Designing an antibody Fv against NusB

The target was the transcription antitermination protein NusB from Francisellaceae: MKTTARARNNARLYAVQALYQKKIADNTFSELKIQYYADNADRHYTDWDLFYRLIDAVKTNQDTIDKYIKENSSNGVESINYVDYAVLQVAIAELIECLENPYQVIIKEYVEICYSMGTEEGYKFINAVLQNLAKSIRCEE

The starting Fv, with its heavy chain (HC) and light chain (LC) each numbered sequentially, was: VH: QVQLQESGPGLVKPSQTLSLTCSFSGFSSSISSMDAGWIRQPSGKGLEWLAYIFRSGRTVYNPSLKSRLTISKDTSKNQVSLKITSVTAADTAVYFCARLKGQYLDYWGQGTLVTVSS VL: DIQMTQSTSSLSASVGDRVTITCRASQRISNYLAWYQQKPGKAVKLLIYYASNLGSGVPSRFSGSGSGTDYTLTISSLQQEDFATYFCQQLMYPPFTFGQGTKLEIK

Folding the sequences together gives this model.
Amino acid sequence: MKTTARARNNARLYAVQALYQKKIADNTFSELKIQYYADNADRHYTDWDLFYRLIDAVKTNQDTIDKYIKENSSNGVESINYVDYAVLQVAIAELIECLENPYQVIIKEYVEICYSMGTEEGYKFINAVLQNLAKSIRCEE
Amino acid sequence: QVQLQESGPGLVKPSQTLSLTCSFSGFSSSISSMDAGWIRQPSGKGLEWLAYIFRSGRTVYNPSLKSRLTISKDTSKNQVSLKITSVTAADTAVYFCARLKGQYLDYWGQGTLVTVSS
Amino acid sequence: DIQMTQSTSSLSASVGDRVTITCRASQRISNYLAWYQQKPGKAVKLLIYYASNLGSGVPSRFSGSGSGTDYTLTISSLQQEDFATYFCQQLMYPPFTFGQGTKLEIK
Repeated sequence: MKTTARARNNARLYAVQALYQKKIADNTFSELKIQYYADNADRHYTDWDLFYRLIDAVKTNQDTIDKYIKENSSNGVESINYVDYAVLQVAIAELIECLENPYQVIIKEYVEICYSMGTEEGYKFINAVLQNLAKSIRCEE
Repeated sequence: QVQLQESGPGLVKPSQTLSLTCSFSGFSSSISSMDAGWIRQPSGKGLEWLAYIFRSGRTVYNPSLKSRLTISKDTSKNQVSLKITSVTAADTAVYFCARLKGQYLDYWGQGTLVTVSS
Repeated sequence: DIQMTQSTSSLSASVGDRVTITCRASQRISNYLAWYQQKPGKAVKLLIYYASNLGSGVPSRFSGSGSGTDYTLTISSLQQEDFATYFCQQLMYPPFTFGQGTKLEIK
């Protein structure tokens, strides 16, 4: 039932990569789920159930996620690079739908993903946005 | 009004290549914005998934048929095709095409029987 | 490969009956399951997607339930047109396998 932290973090990393891919190519959410599993199932132990759930959560909450990102981008949405945007999409989706995962863990893991994939300074922006959104999305924690 | 129609040879000899087409009609958009798949049903048997093709052009195949399958689109003709090489009697089946919406097959054709016999 | 098992291959019922058809997956599929209806000479029809969502134009007497590995299709009051073969399919991981089918026959 419960997977390891590493397997869950691999799922988060793949989800960010998939949303980045969707931003630069014309893939559907269903295609991305199938593609990433088919390409990567043998490589690293991954919580594929969490991966699918994250992709579905982004799809379901697209308008809400885009609104939250816009409201938290003082320099305008167009200043956010595609990697950072993908990180925000998946992180916000997990905050909204994966209530069993503590928001502190979610923020920590996506900040680390941003640091490894994005610009070195982008993680500060990601952390600030997610800390602010967690206050309203997870106000009962 | 919305219709998928399979077309195939009816009879194919062993070792030959089986070629099928699926024509899409009555949809408001072209197959360039749709995903599709092929499924078969051998006589008296269950359904077997063969392949999907996505709007991006990416494909995924049933590994049990290994590299014998090719699924493709012709957007100018609004058609999806399937080829199966080196056929045997085990490939005798009714072949269905279907539209993939999300991960589910929401519209199917009526199917076309293909018999592999010498 | 994920095996999908419909333990009943044939089931007899009368118009008006409540009917349940079951499907078991060999591993967890997290509600990535569909139910289809097949009648001879007709296109296969999607009834249920994501385990419990009703397909477009499908009568409300059809419902789906279950989670994990065990899933159920229910017809609350059987109609004459419901005599058919019913298949489940898992859609989590390729190959996207089907159950062997359950034929629903007139008693």

All structures and binding effects described here were computed rather than measured, so however plausible, they remain predictions.

1. Mutating HC glycine 102 to serine, in CDR-H3, left predicted binding about the same. The glycine backbone had hydrogen-bonded to target Ser30, whereas the serine bonded to target Lys59. One polar contact apparently substituted for another, and the starting design remained the baseline.

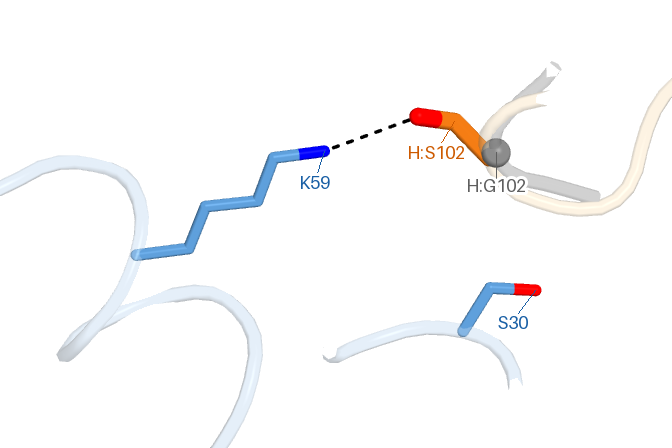
HC glycine 102 to serine, with the old side chain in gray, the new one in orange, and target Ser30 and Lys59 in blue. These views use one predicted model apiece and draw its polar contacts as dashes; some don't hold up in repeat predictions, and the text doesn't count them.

2. LC methionine 92 to lysine, in CDR-L3, was predicted to strengthen binding. Methionine had rested against target Asp49 and Tyr52, with a backbone hydrogen bond to the latter. Lysine preserved the tyrosine contacts and formed a salt bridge with Asp49. That charge pairing probably outweighed the loss of a hydrogen bond from LC Ser30 to the same aspartate. This variant became the baseline.

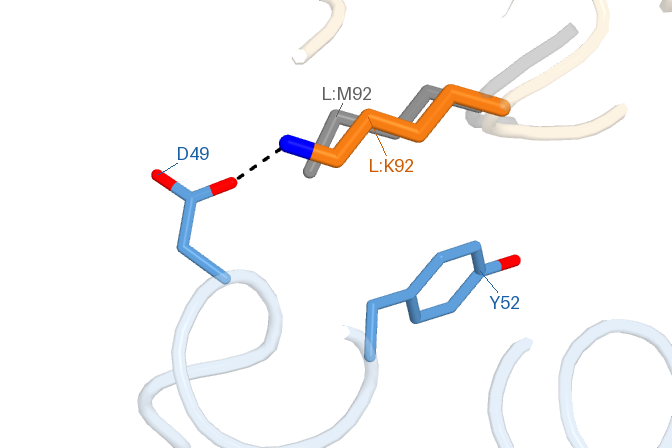
LC methionine 92 to lysine, beside target Asp49 and Tyr52.

3. HC arginine 58 to serine and HC glutamine 103 to aspartate together came out ahead in the prediction. In CDR-H2, Ser58 gave up arginine's packing against target Gln35 and salt bridge to target Asp39, hydrogen-bonding to target Glu31 instead. In CDR-H3, Asp103 turned a hydrogen bond with target Lys33 into a salt bridge and bonded to target Ser30, although it lay near the like-charged target Asp56. HC Tyr52 also settled against target Ile34. Neither mutation could be credited alone, and both were carried forward.

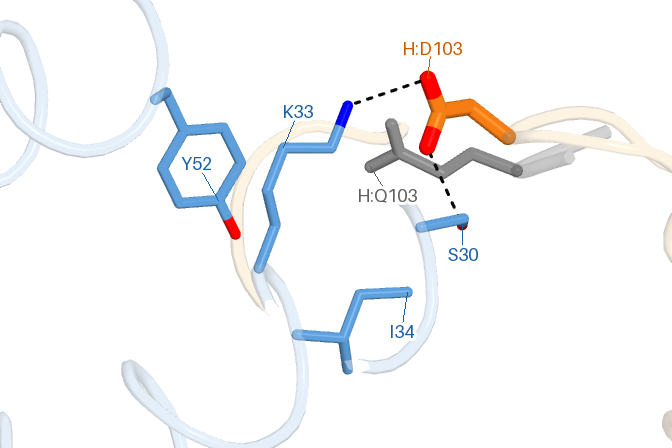
HC glutamine 103 to aspartate, with target Ser30, Lys33, Ile34 and Tyr52.

4. A variant pairing HC aspartate 103 to asparagine with LC tyrosine 93 to valine fell far behind in the prediction. Neutral asparagine still hydrogen-bonded to target Ser30 but lost the salt bridge to target Lys33. In CDR-L3, the tyrosine had lain against target Tyr37, Trp48 and Tyr52 and bonded to the backbone of target Asp49; the smaller valine reached only Tyr37. Lost charge, lost aromatic packing or both could have been responsible. The baseline stood.

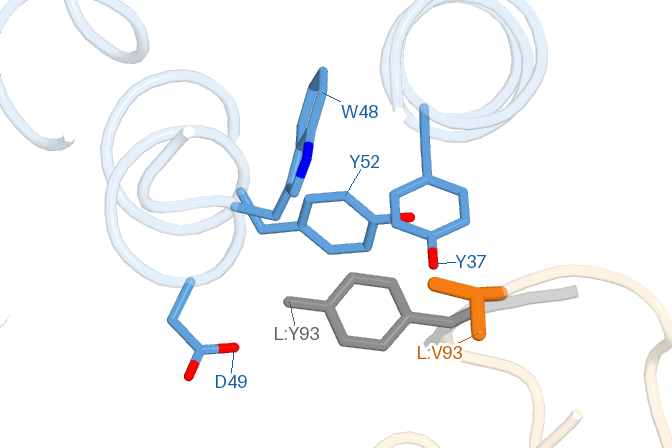
LC tyrosine 93 to valine, with target Tyr37, Trp48, Asp49 and Tyr52.

5. Changing HC phenylalanine 54 to arginine, in CDR-H2, was predicted to weaken binding greatly, and the mutation was dropped. The ring had pressed against target Glu31 and Ile34. The variant could not be placed reliably on the target, so its contacts were unknown. Although Glu31 offered an opposite charge, the position seemed to depend more on nonpolar packing.

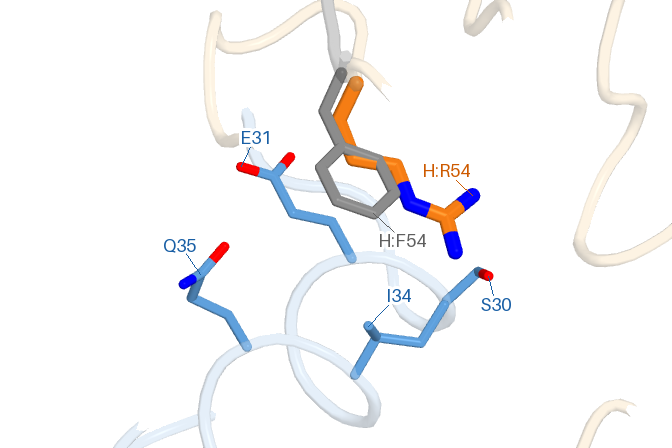
HC phenylalanine 54 to arginine, overlaid on the baseline pose, with target Ser30, Glu31, Ile34 and Gln35.

6. HC serine 58 to arginine, HC aspartate 103 to tryptophan and LC lysine 92 to alanine came out far behind in the prediction. These mutations removed the side chains that had hydrogen-bonded to target Glu31 and paired with the charges of target Lys33 and Asp49. No trustworthy complex emerged to show what the replacements did, and none was kept.

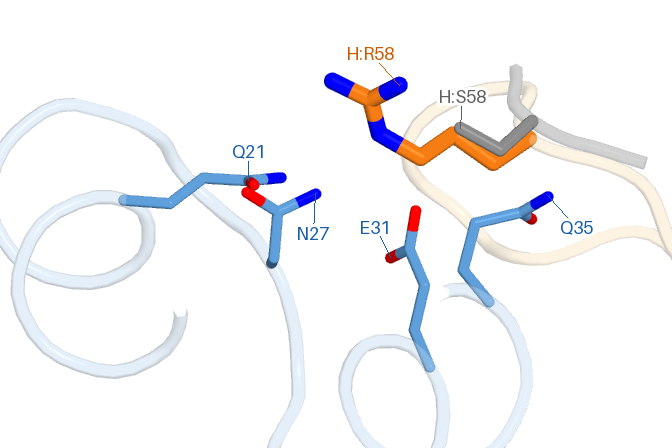
HC serine 58 to arginine, overlaid on the baseline pose, with target Gln21, Asn27, Glu31 and Gln35.

7. With HC glycine 102 to aspartate, the prediction was essentially level. A salt bridge to target Lys59 replaced the backbone hydrogen bond to target Ser30. Elsewhere, HC Phe54 reached target Gln35, while HC Asp35 bonded to target Thr28 but approached the negative target Glu31. Gains and costs may have cancelled, and the baseline kept its glycine.

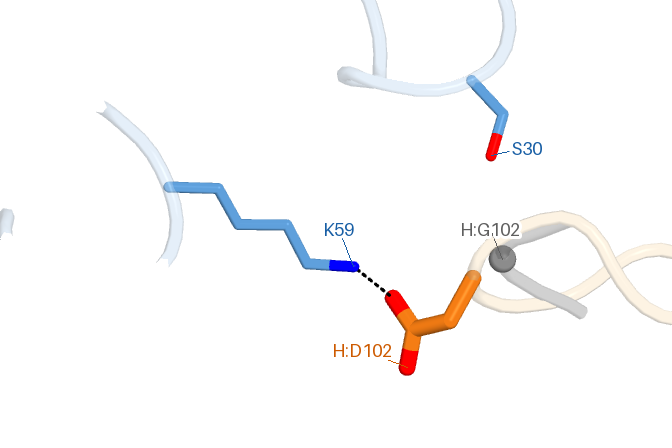
HC glycine 102 to aspartate, near target Ser30 and Lys59.

8. HC aspartate 103 to tryptophan and LC lysine 92 to alanine, this time with HC Ser58 intact, were predicted to weaken binding sharply. Neither replacement could supply the former salt bridges to target Lys33 and Asp49, and the binding geometry was again uncertain. This pair was thus enough for a large setback without the mutation at HC position 58, though the share of each remained unresolved. The baseline was unchanged.

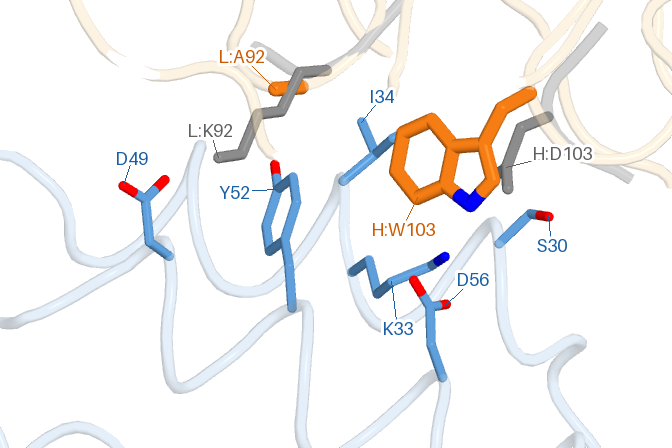
HC aspartate 103 to tryptophan and LC lysine 92 to alanine, with target Ser30, Lys33, Ile34, Asp49, Tyr52 and Asp56.

9. HC serine 56 to tyrosine, in CDR-H2, made little difference to predicted binding. Serine had hydrogen-bonded to target Glu31; the longer tyrosine instead lay against target Asp26 and bonded to it. HC Asp103 also no longer sat close to target Asp56. The position appeared to accept either hydroxyl-bearing side chain, and serine stayed.

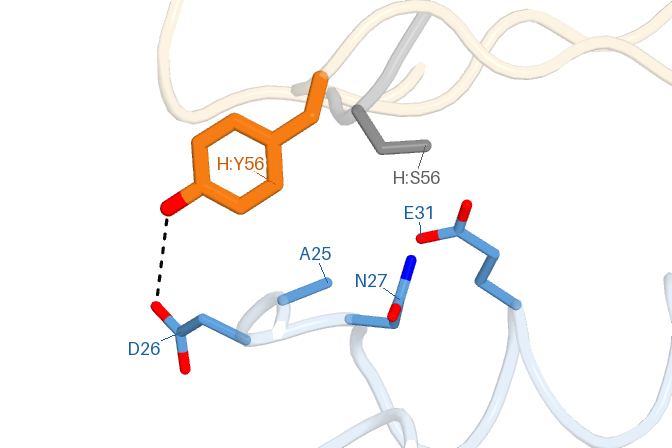
HC serine 56 to tyrosine, with target Ala25, Asp26, Asn27 and Glu31.

10. The combination of HC aspartate 35 to glutamate, HC arginine 55 to lysine and HC glycine 102 to aspartate came out ahead in the prediction. In CDR-H1, Asp35 had only grazed target Thr28, whereas the longer glutamate packed and hydrogen-bonded there, despite lying near target Glu31. In CDR-H2, Lys55 retained arginine's contact with Thr28 and added a salt bridge to target Asp26. HC Asp102 again paired with target Lys59. Since that mutation alone had been neutral, the gain probably required one or both of the others. All three entered the baseline.

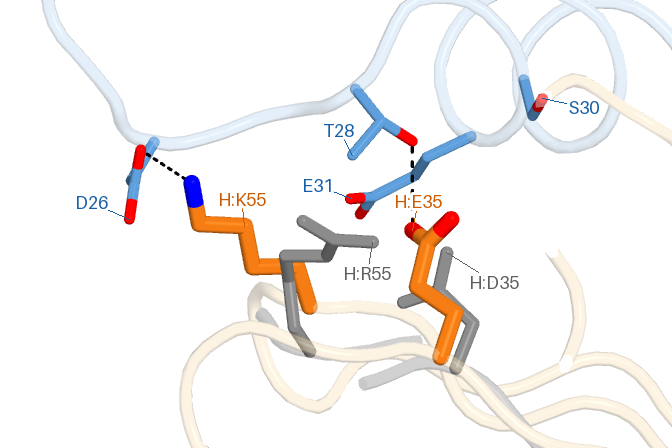
HC arginine 55 to lysine and HC aspartate 35 to glutamate, with target Asp26, Thr28, Ser30 and Glu31.

11. HC tyrosine 52 to asparagine, HC lysine 55 to proline and LC tyrosine 32 to glutamate were together predicted to weaken binding severely. HC Asn52 and Pro55 made no lasting contacts, forfeiting the packing against target Ile34 and Thr28 and the salt bridge to target Asp26. HC Glu35 also let go of Thr28. In CDR-L1, Tyr32 had bonded to target Lys33 and Asp56 and leaned on target Tyr52; glutamate merely put a negative charge beside Asp56. Any of these changes could have contributed, and the variant was set aside.

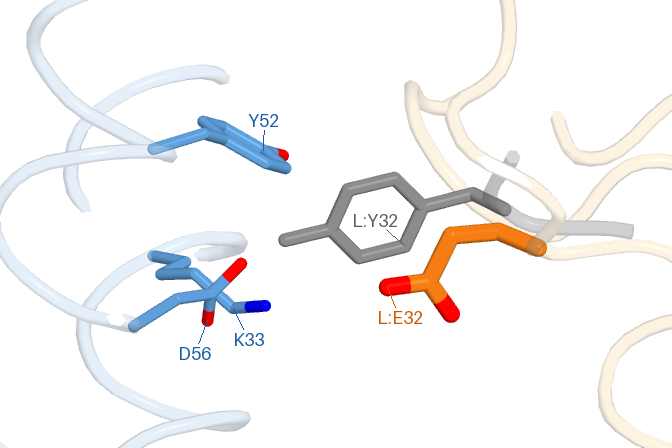
LC tyrosine 32 to glutamate, with target Lys33, Tyr52 and Asp56.

12. Mutating HC phenylalanine 54 to lysine put the variant far behind in the prediction. The ring had covered target Glu31, Ile34 and Gln35, and with lysine no dependable arrangement of the complex was found. As with arginine, a flexible, positive side chain seemed a poor substitute for a flat hydrophobic surface. Phenylalanine was retained.

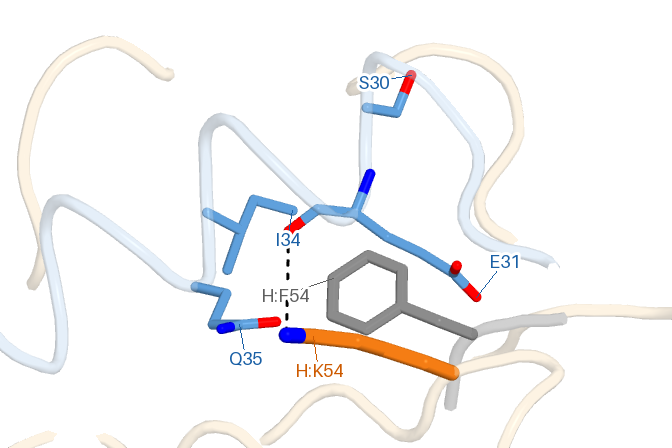
HC phenylalanine 54 to lysine, with target Ser30, Glu31, Ile34 and Gln35.

13. HC tyrosine 52 to leucine with LC serine 30 to threonine ran about even with the baseline in the prediction. Leucine only brushed target Ile34, where tyrosine had packed, and in CDR-L1 threonine was as marginal to target Asp49 as serine had been. This suggested that close packing from HC position 52 was dispensable. Neither mutation was adopted.

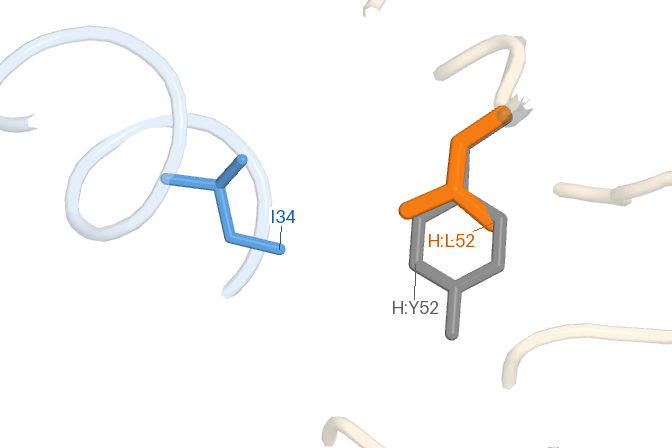
HC tyrosine 52 to leucine, beside target Ile34.

14. HC aspartate 103 to histidine, combined with LC lysine 92 to alanine, was predicted to weaken binding. Histidine nestled against target Ser30, Lys33 and Ile34 but offered Lys33 a hydrogen bond in place of a salt bridge. Alanine kept only the backbone bond to target Tyr52. LC Ser30 regained its bond to target Asp49, while HC Val60 lost contact with Ile34. The new contacts apparently did not make up for the missing charge pairs, and the baseline held.

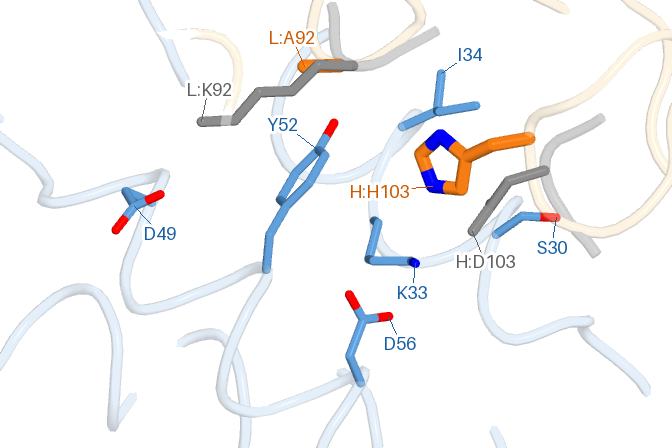
HC aspartate 103 to histidine and LC lysine 92 to alanine, with target Ser30, Lys33, Ile34, Asp49, Tyr52 and Asp56.

15. A variant carrying HC phenylalanine 54 to isoleucine, HC lysine 55 to glutamate and LC tyrosine 93 to arginine came out far behind in the prediction and was not kept. It removed the rings that had met target Ile34 and the aromatic patch around target Trp48, and reversed the charge facing target Asp26. Each was a plausible cost, but the modelled complex was too uncertain to reveal new contacts.

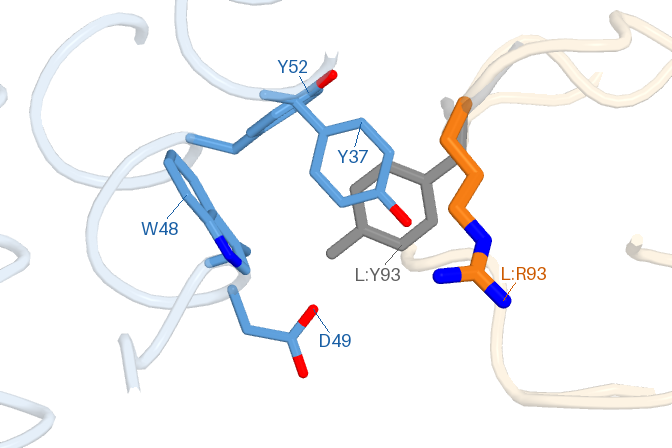
LC tyrosine 93 to arginine, overlaid on the baseline pose, with target Tyr37, Trp48, Asp49 and Tyr52.

The best design overall was variant 10, which came out far ahead of the start in the prediction and had a confidently modelled interface. It carried the new residues HC Glu35, Lys55, Ser58, Asp102 and Asp103, and LC Lys92. Its sequence was: VH: QVQLQESGPGLVKPSQTLSLTCSFSGFSSSISSMEAGWIRQPSGKGLEWLAYIFKSGSTVYNPSLKSRLTISKDTSKNQVSLKITSVTAADTAVYFCARLKDDYLDYWGQGTLVTVSS VL: DIQMTQSTSSLSASVGDRVTITCRASQRISNYLAWYQQKPGKAVKLLIYYASNLGSGVPSRFSGSGSGTDYTLTISSLQQEDFATYFCQQLKYPPFTFGQGTKLEIK

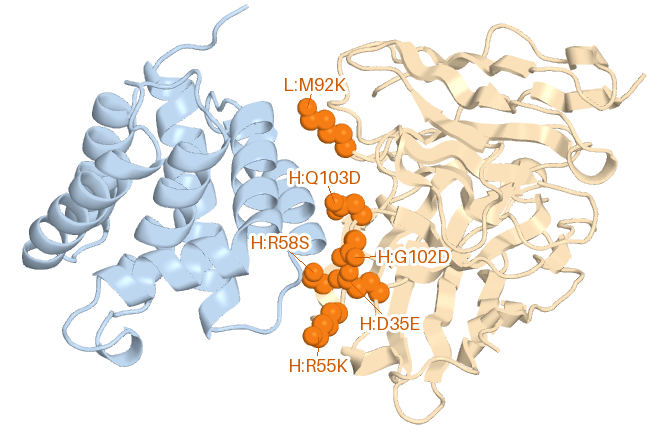
The final complex, with the target in pale blue, the binder in pale orange and side chains that differ from the start as orange spheres.

On this largely helical face of NusB, the predictions favored aromatic packing combined with matched charges. The best design kept rings at HC 54 against target Glu31, Ile34 and Gln35, at LC 93 against target Tyr37, Trp48 and Tyr52, and at LC 32 against target Tyr52. Of these, only HC 54 was tested alone.

The clearest predicted gain came from lysine at LC 92, facing target Asp49. Combined mutations also supported aspartate at HC 103 for target Lys33, lysine at HC 55 for target Asp26, glutamate at HC 35 for target Thr28 and serine at HC 58 for target Glu31. HC 56 and 102 were more tolerant, and a new salt bridge at 102 did not help by itself. The predictions argued against putting a positive side chain at HC 54, and against combinations that stripped away the LC rings, neutralized HC 103 and LC 92, or set new acids at HC 55 or LC 32 opposite the target's aspartates.